Scientist: How does a minibinder grip a site made largely of β-strands, where backbone groups need hydrogen-bond partners and nonpolar side chains lie among charged ones? The target is a host attachment protein from Xanthomonadales.

Its sequence is: MTRSWILAANGTRARLFAEDGSDLPVEVACFTNPDGHAPGRGMHADRLPRSQESANSARHAIEPHMNDRDKSQQAFARLLCDALDAGLQARHFDELVLLAPPRFLGLLHARLGKALKRQLSCEIGHDLTALGPGQLGERLAARRRMSSAPAHRNP

The starting binder is: PRSLEAIVDPSDRLIAILNRDPNGKLPFFPPAHFAFFKVEKDRAVLTLEDGTKFRFRRGKDPNTFVLEEVEQ

Computed backbone of the complex, before any changes:
């Protein structure tokens, strides 16, 4: 079946889930941005050699040398996109789903390469980082049904 | 859970937790509790709301901690 990676993120944290067919999403990585307010020093991991699915791509992190929240969140978005690129390069998913508030979704889009954009199948412009896997899967299933314009029958 | 790695920046602040087990499910990590990651030299502990502790040991890569134990 279709293998999806689902990134739920905001400017200070992110959660990455893998979804394989009809199974519930499984969280495979989570990220924090300790300088989501104002980075004062290096915040990147130089590389993640044993990471299989997401953070393996963080080996070339952007310098967090900017001293304001927006620059820190731009660096965070780049780190997340690098992790997604690594997973795509490693053939871990066929579809990408992005869930983030509109401003941070814009930051992700500024860093998404063409290969990632081709895999992007769904976006929700809300901060869903607090949802558990069951709620996340339900929200995404509902979103996908609405995109297909299915006839809903309410009892 | 034995496949968990915690990735830190040069100041030992948490930036990622990865599940390397392709068949395993992670415990649900509530986002509000990432601040309960504490590092003491070559050891680190992530504490969840329910008191579960994930105990890590620093790996060969100084920015990577590898899961040693889970205490409930």
């Amino acid at each position: 079946m279709t293998r999806s990676w689902i990134l739920a993120a905001n400017g200070t944290r992110a959660r990455l889930f893998a979804e394989d067919g009809s199974d519930l999403p499984v969280e495979v990585a989570c990220f924090t941005n300790p300088d989501g307010h104002a980075p004062g020093r290096g915040m990147h991991a130089d590389r993640l050699p044993r990471s299989q699915e997401s953070a393996n791509s963080a080996r070339h992190a952007i310098e967090p040398h900017m001293n304001d929240r927006d620059k820190s969140q731009q660096a965070f978005a780049r780190l997340l996109c690098d992790a997604l690129d690594a997973g795509l390069q490693a053939r871990h998913f066929d579809e990408l789903v992005l869930l983030a508030p509109p401003r941070f979704l814009g930051l992700l889009h500024a860093r998404l390469g063409k290969a990632l954009k081709r895999q992007l199948s769904c976006e929700i412009g809300h901060d869903l980082t607090a949802l558990g896997p069951g709620q996340l899967g339900e929200r995404l299933a509902a979103r996908r049904r609405m995109s297909s314009a299915p006839a809903h029958r309410n009892p | 859970p034995r496949s968990l790695e915690a990735i830190v920046d040069p100041s030992d602040r948490l930036i990622a937790i990865l599940n390397r087990d392709p068949n395993g499910k992670l415990p649900f990590f509530p986002p509000a509790h990432f601040a309960f990651f504490k590092v003491e030299k070559d050891r680190a502990v992530l504490t969840l709301e329910d008191g579960t502790k994930f105990r890590f040991r620093r790996g060969k890569d100084p920015n990577t901690f590898v899961l040693e134990e889970v205490e409930q």

Colleague: At the start, the binder's second strand pairs with the backbone of target Cys30 and Thr32, with loops making contacts on either side. All structures and binding effects here are computed, and none is measured.

Scientist: What do E5S and I15T do in the opening round?

Colleague: The pair is predicted to be deleterious, so the starting design remains the current lead. Binder position 5, in the first strand, has no lasting target contact either way. Thr15, in the second, keeps isoleucine's backbone bond to target Thr32 and contact with Pro34. The binder shifts, and its Lys25 and Leu26 lose their packing, but the local contacts don't explain why.

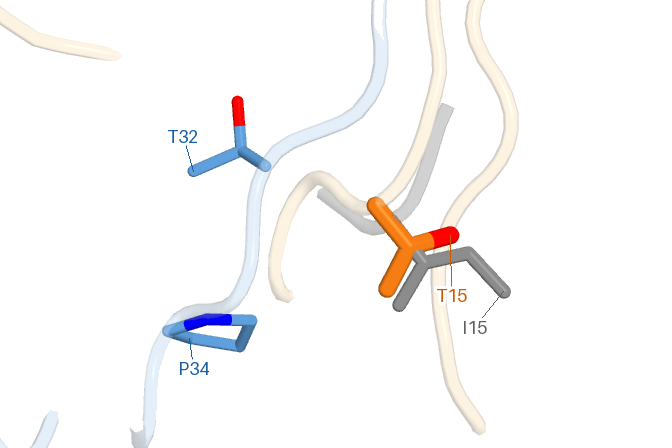
I15T beside target Thr32 and Pro34, with the old binder overlaid on the new pose, the old side chain gray, the new orange and target residues blue. The close-ups each come from a single predicted structure, whose polar contacts are dashed; the text goes by what most predictions agree on, which may be fewer bonds.

Scientist: What about L18R, G24H, H33F and F34E?

Colleague: Together they are predicted to be beneficial, and all enter the current lead. In a binder loop, Phe33 rests against target Cys30 and Thr32, where histidine had no stable contact. Glu34 hydrogen-bonds to target Thr32, whereas phenylalanine only grazed the surface. Binder Arg18 meets target Ala29 more loosely than leucine did, position 24 stays unengaged, and the pose moves. The new ring contact and hydrogen bond plausibly help, though neither is isolated.

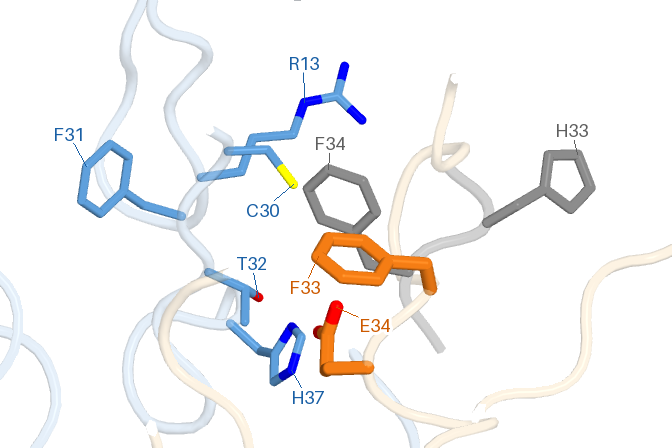
F34E and H33F with target Arg13, Cys30, Phe31, Thr32 and His37.

Scientist: And I15E with R18T, both in the second strand?

Colleague: That is predicted to be neutral, and neither is kept. Binder Glu15 retains the backbone bond to target Thr32 while its packing moves from Pro34 to Leu79. Thr18 sits closer against target Ala29 than arginine did. Main-chain pairing may explain the tolerance, since it needs no particular side chain.

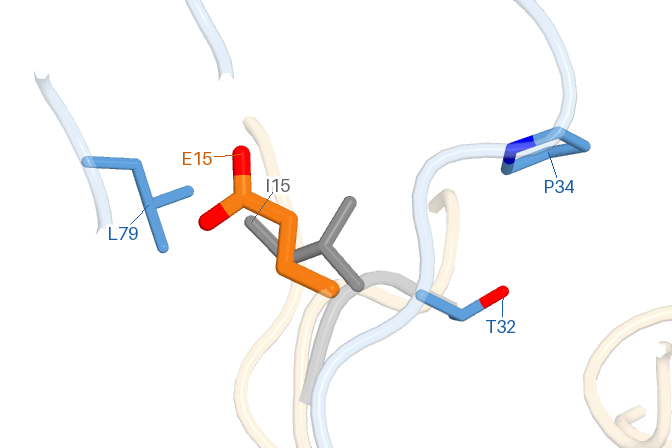
I15E with target Thr32, Pro34 and Leu79.

Scientist: How does the loop replacement P22Y fare?

Colleague: It is predicted to be beneficial and is carried forward. Proline touched only target His92, while tyrosine also reaches Trp5, Leu16, Val28 and Ala29. The credit belongs to this one replacement, probably because a broad aromatic ring covers a mostly nonpolar patch that proline cannot span.

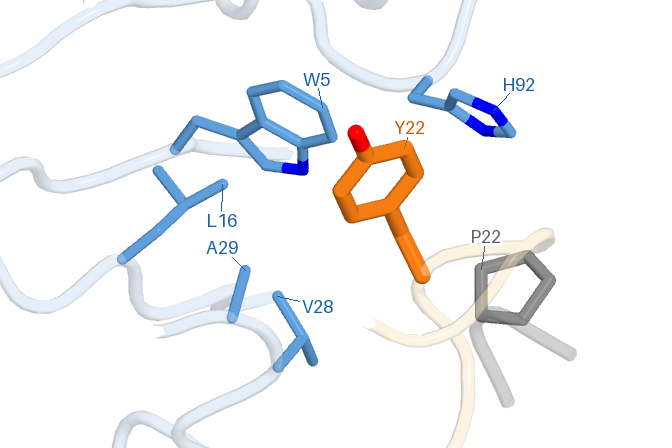
P22Y with target Trp5, Leu16, Val28, Ala29 and His92.

Scientist: What follows from R13K, I15V, P31I and E34P?

Colleague: The set is predicted to be deleterious and is dropped. Binder Lys13 lacks arginine's salt bridge to target Asp35 and hydrogen bond to the Pro34 backbone. Proline at binder position 34 gives up the bond to target Thr32, and Ile31 only brushes target Arg13, where proline packed. Binder Val15 keeps isoleucine's contacts. Lost polar bonds may contribute, but the blame cannot be divided.

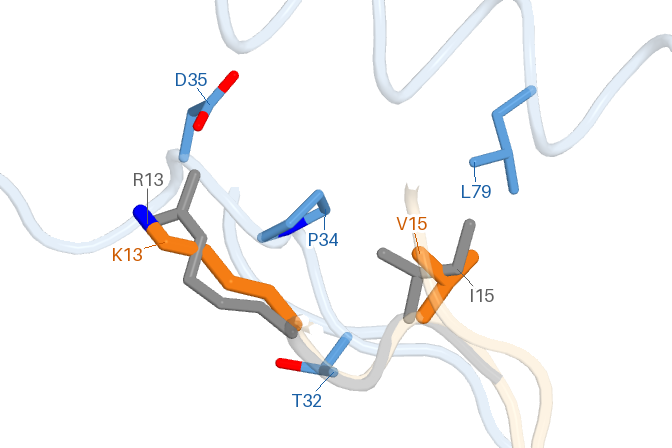
I15V and R13K with target Thr32, Pro34, Asp35 and Leu79.

Scientist: And L26W alone?

Colleague: This replacement is predicted to be deleterious, so leucine stays. From its loop, Leu26 lies along target Glu27 through Cys30 and forms a backbone bond with Glu27. Tryptophan loses that bond and the Cys30 contact, while binder Tyr22 loses target Leu16 and Ala29. The larger ring seems to unseat the loop, despite new polar contacts elsewhere.

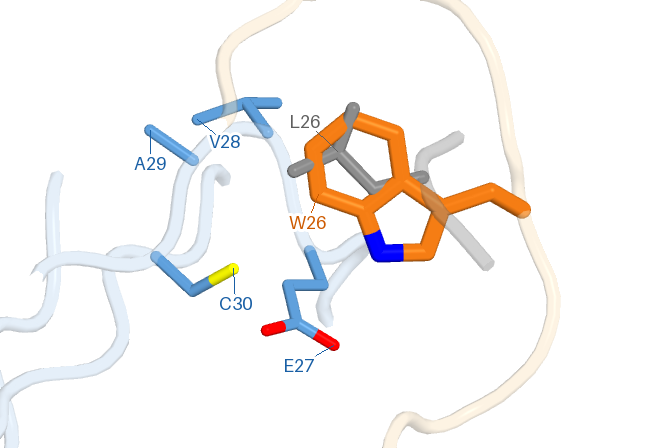
L26W with target Glu27, Val28, Ala29 and Cys30.

Scientist: What happens with P10S and D12G?

Colleague: They are predicted to be beneficial, and both join the current lead. Neither loop position holds a target contact before or after, so the contacts offer no explanation. Greater loop freedom or the removal of a negative charge might matter, but that is conjecture.

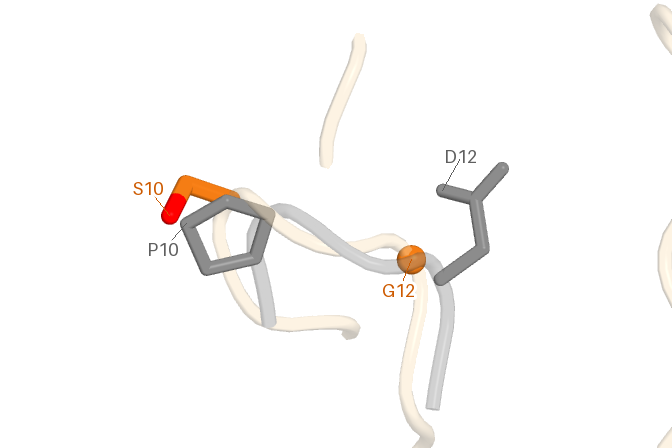
P10S and D12G, with no target residue near enough to draw.

Scientist: How about D21S with E34A?

Colleague: This round is predicted to be strongly deleterious, leaving the current lead unchanged. Binder position 21 skims target His92 either way. Ala34 still touches target Thr32 but cannot supply glutamate's side-chain hydrogen bond. Binder Phe28 also leaves target Arg15, and Phe29 loses its backbone bond to target Arg13. Glutamate may steady that loop, although D21S could contribute.

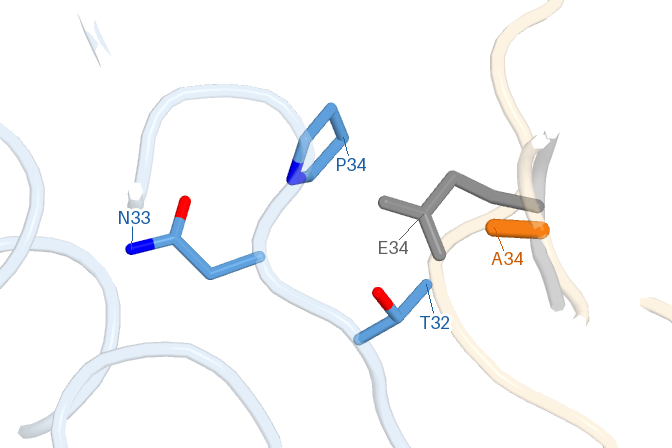
E34A with target Thr32, Asn33 and Pro34.

Scientist: What do A16D, R18I, L26N and F29W give?

Colleague: The combination is predicted to be strongly deleterious and is discarded. No reliable bound arrangement emerges, so new contacts are unknown. Previously, binder Ala16 lay against target Phe31, Arg18 against Ala29, and both Leu26 and Phe29 against Cys30. Placing aspartate and asparagine at nonpolar contacts is one possible cause.

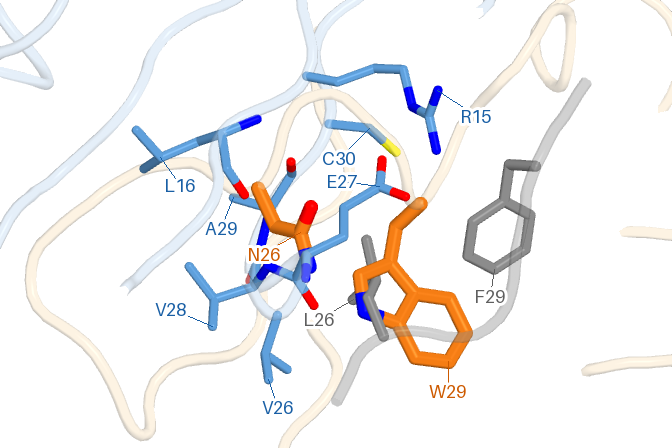
L26N and F29W overlaid on the earlier design's pose, with target Arg15, Leu16 and Val26 through Cys30.

Scientist: And Y22F, K25R, F28M and E34D?

Colleague: These are predicted to be deleterious together, and none stays. Binder Phe22, Arg25 and Asp34 preserve their predecessors' contacts, including the hydrogen bond to target Thr32. Met28, however, loses phenylalanine's packing against target Arg15, and binder Phe29 no longer bonds to target Arg13. An aromatic face may suit arginine's flat, charged group better than methionine does, though this round cannot single that out.

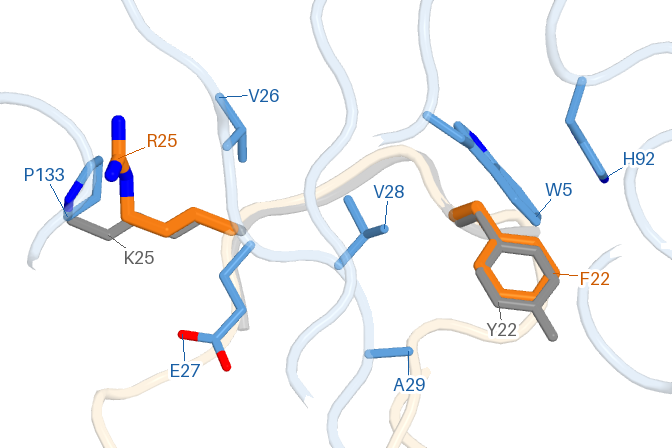
Y22F and K25R with target Trp5, Val26 through Ala29, His92 and Pro133.

Scientist: What comes of R13I, I17K, A32V and F33Y?

Colleague: They are predicted to be strongly deleterious, so the current lead stands. The variant cannot be placed with confidence. Before, binder Arg13 formed a salt bridge with target Asp35, Ile17 paired with the Cys30 backbone, and Phe33 covered Cys30 and Thr32, while binder Ala32 had no steady partner. A new charge in the pairing strand might be costly, but the cause is unresolved.

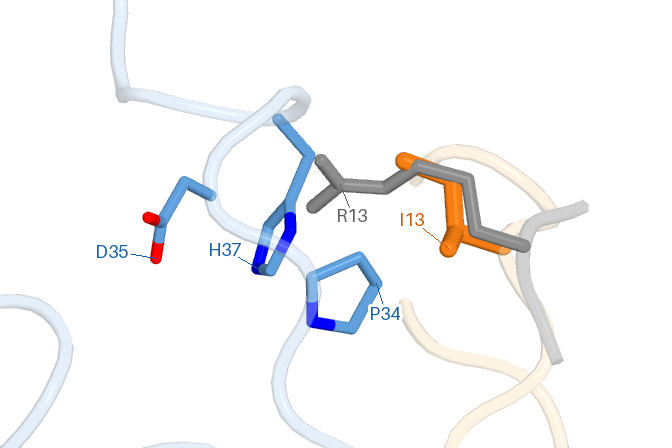
R13I with target Pro34, Asp35 and His37.

Scientist: How do L14R, D21T, L26F and P31W fare?

Colleague: This set is also predicted to be strongly deleterious and is left behind, again without a trustworthy pose. Binder Leu14 and Asp21 had only glancing contacts, whereas Leu26 fitted along the target strand and Pro31 met target Arg13. A ring at position 26 may fit poorly, as L26W suggests, but the other replacements cloud that reading.

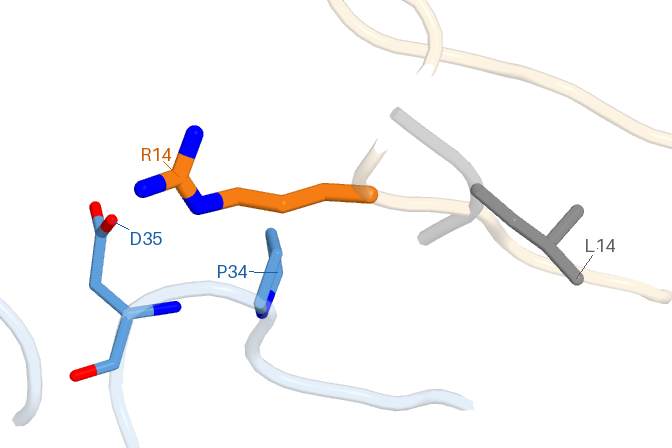
L14R overlaid on the earlier design's pose, with target Pro34 and Asp35.

Scientist: What about I17W and E34T?

Colleague: The pair is predicted to be strongly deleterious and is not retained. Binder Trp17 keeps the backbone bond to target Cys30 and adds packing there, while binder Leu26 loses its contact with that cysteine. Thr34 lacks glutamate's hold on target Thr32, and binder Phe28 and Phe29 lose their arginine contacts. Crowding at the strand, a loosened loop or both could be responsible.

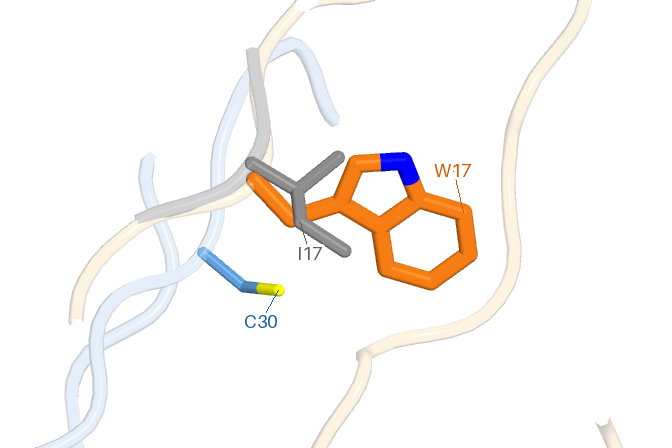
I17W with target Cys30.

Scientist: And I15S by itself?

Colleague: It is predicted to be neutral, and isoleucine stays. Serine keeps the backbone bond to target Thr32 but loses the Pro34 contact. The binder shifts, gaining a hydrogen bond from its His24 to target Asp20 while losing the one from its Leu26 to target Glu27. A large nonpolar side chain at position 15 appears dispensable, perhaps because other contacts compensate.

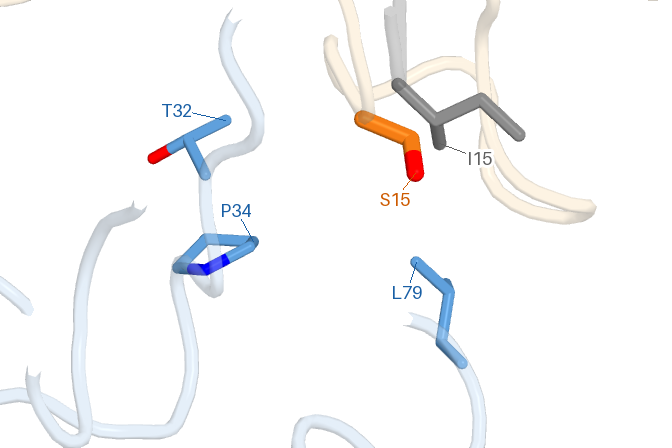
I15S with target Thr32, Pro34 and Leu79.

Scientist: What is the effect of R13D with P31N?

Colleague: The effect is predicted to be neutral, so neither is adopted. Binder Asp13 loses the salt bridge to target Asp35 and scarcely reaches Pro34, while Asn31 loses proline's contact with target Arg13. In the shifted pose, binder Ile17 and Phe29 gain packing as Lys25 and Leu26 lose some. The salt bridge therefore seems inessential, at least in this combination.

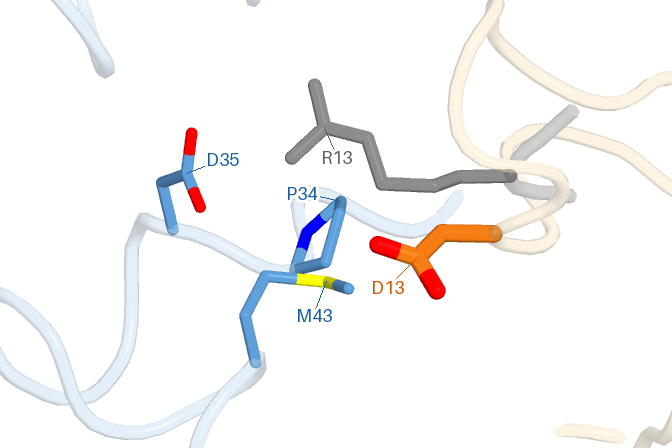
R13D with target Pro34, Asp35 and Met43.

Scientist: And D9W?

Colleague: That replacement is predicted to be strongly deleterious and is rejected. In its loop, aspartate only grazed target Pro34, whereas tryptophan reaches Leu79 on a target helix. Binder Leu14 gains packing, but Ile15 loses target Pro34, and binder Phe28 and Phe29 lose their arginine contacts. The new nonpolar contact apparently comes at the expense of the wider fit.

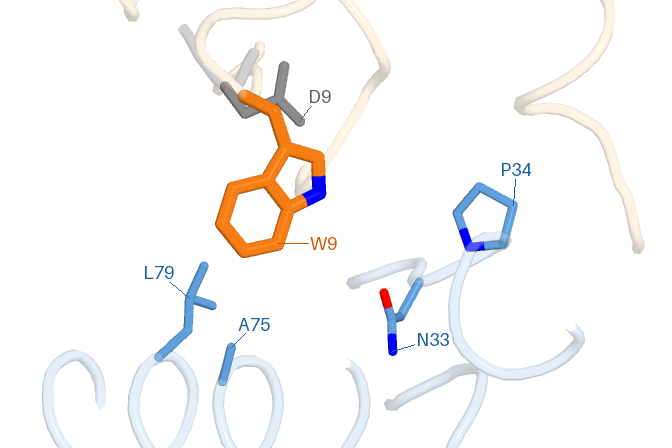
D9W with target Asn33, Pro34, Ala75 and Leu79.

Scientist: Which design comes out best overall?

Colleague: The one carrying P10S, D12G, L18R, P22Y, G24H, H33F and F34E. Together these are predicted to be strongly beneficial relative to the start, and the interface is modelled with confidence.

Its sequence is: PRSLEAIVDSSGRLIAIRNRDYNHKLPFFPPAFEAFFKVEKDRAVLTLEDGTKFRFRRGKDPNTFVLEEVEQ

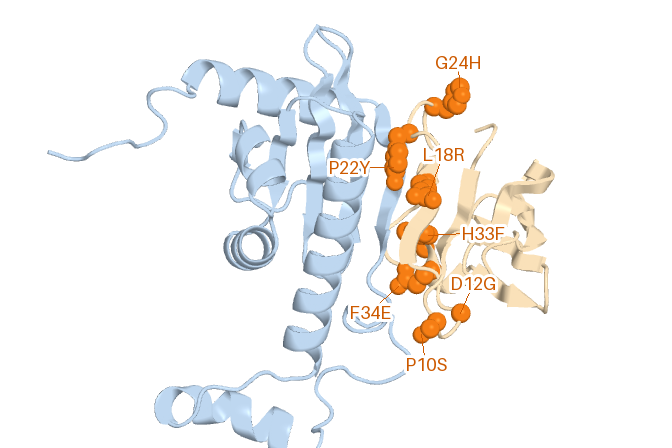
The whole final complex, with the target pale blue, the binder pale orange and side chains that differ from the start as orange spheres.

Scientist: So what does this target want from a binder?

Colleague: The predictions favor a strand whose positions 15, 17 and 19 pair with the backbone of target Thr32, Cys30 and Val28, flanked by closely fitting loops. The clearest side-chain preferences are an aromatic residue at binder position 22, covering the patch around target Trp5 and Leu16, and leucine over a bulky ring at 26. Grouped replacements suggest, less firmly, phenylalanine at 28 against target Arg15, phenylalanine at 33 over target Cys30, and glutamate at 34 bonding to target Thr32. Binder positions 13 and 15 allow some variation.

The predictions disfavor tryptophan at binder positions 9 and 26 and, more tentatively, charge at 16 and charge or bulk at 17. Added contacts seem to help most when the strand pairing and neighboring loops stay seated.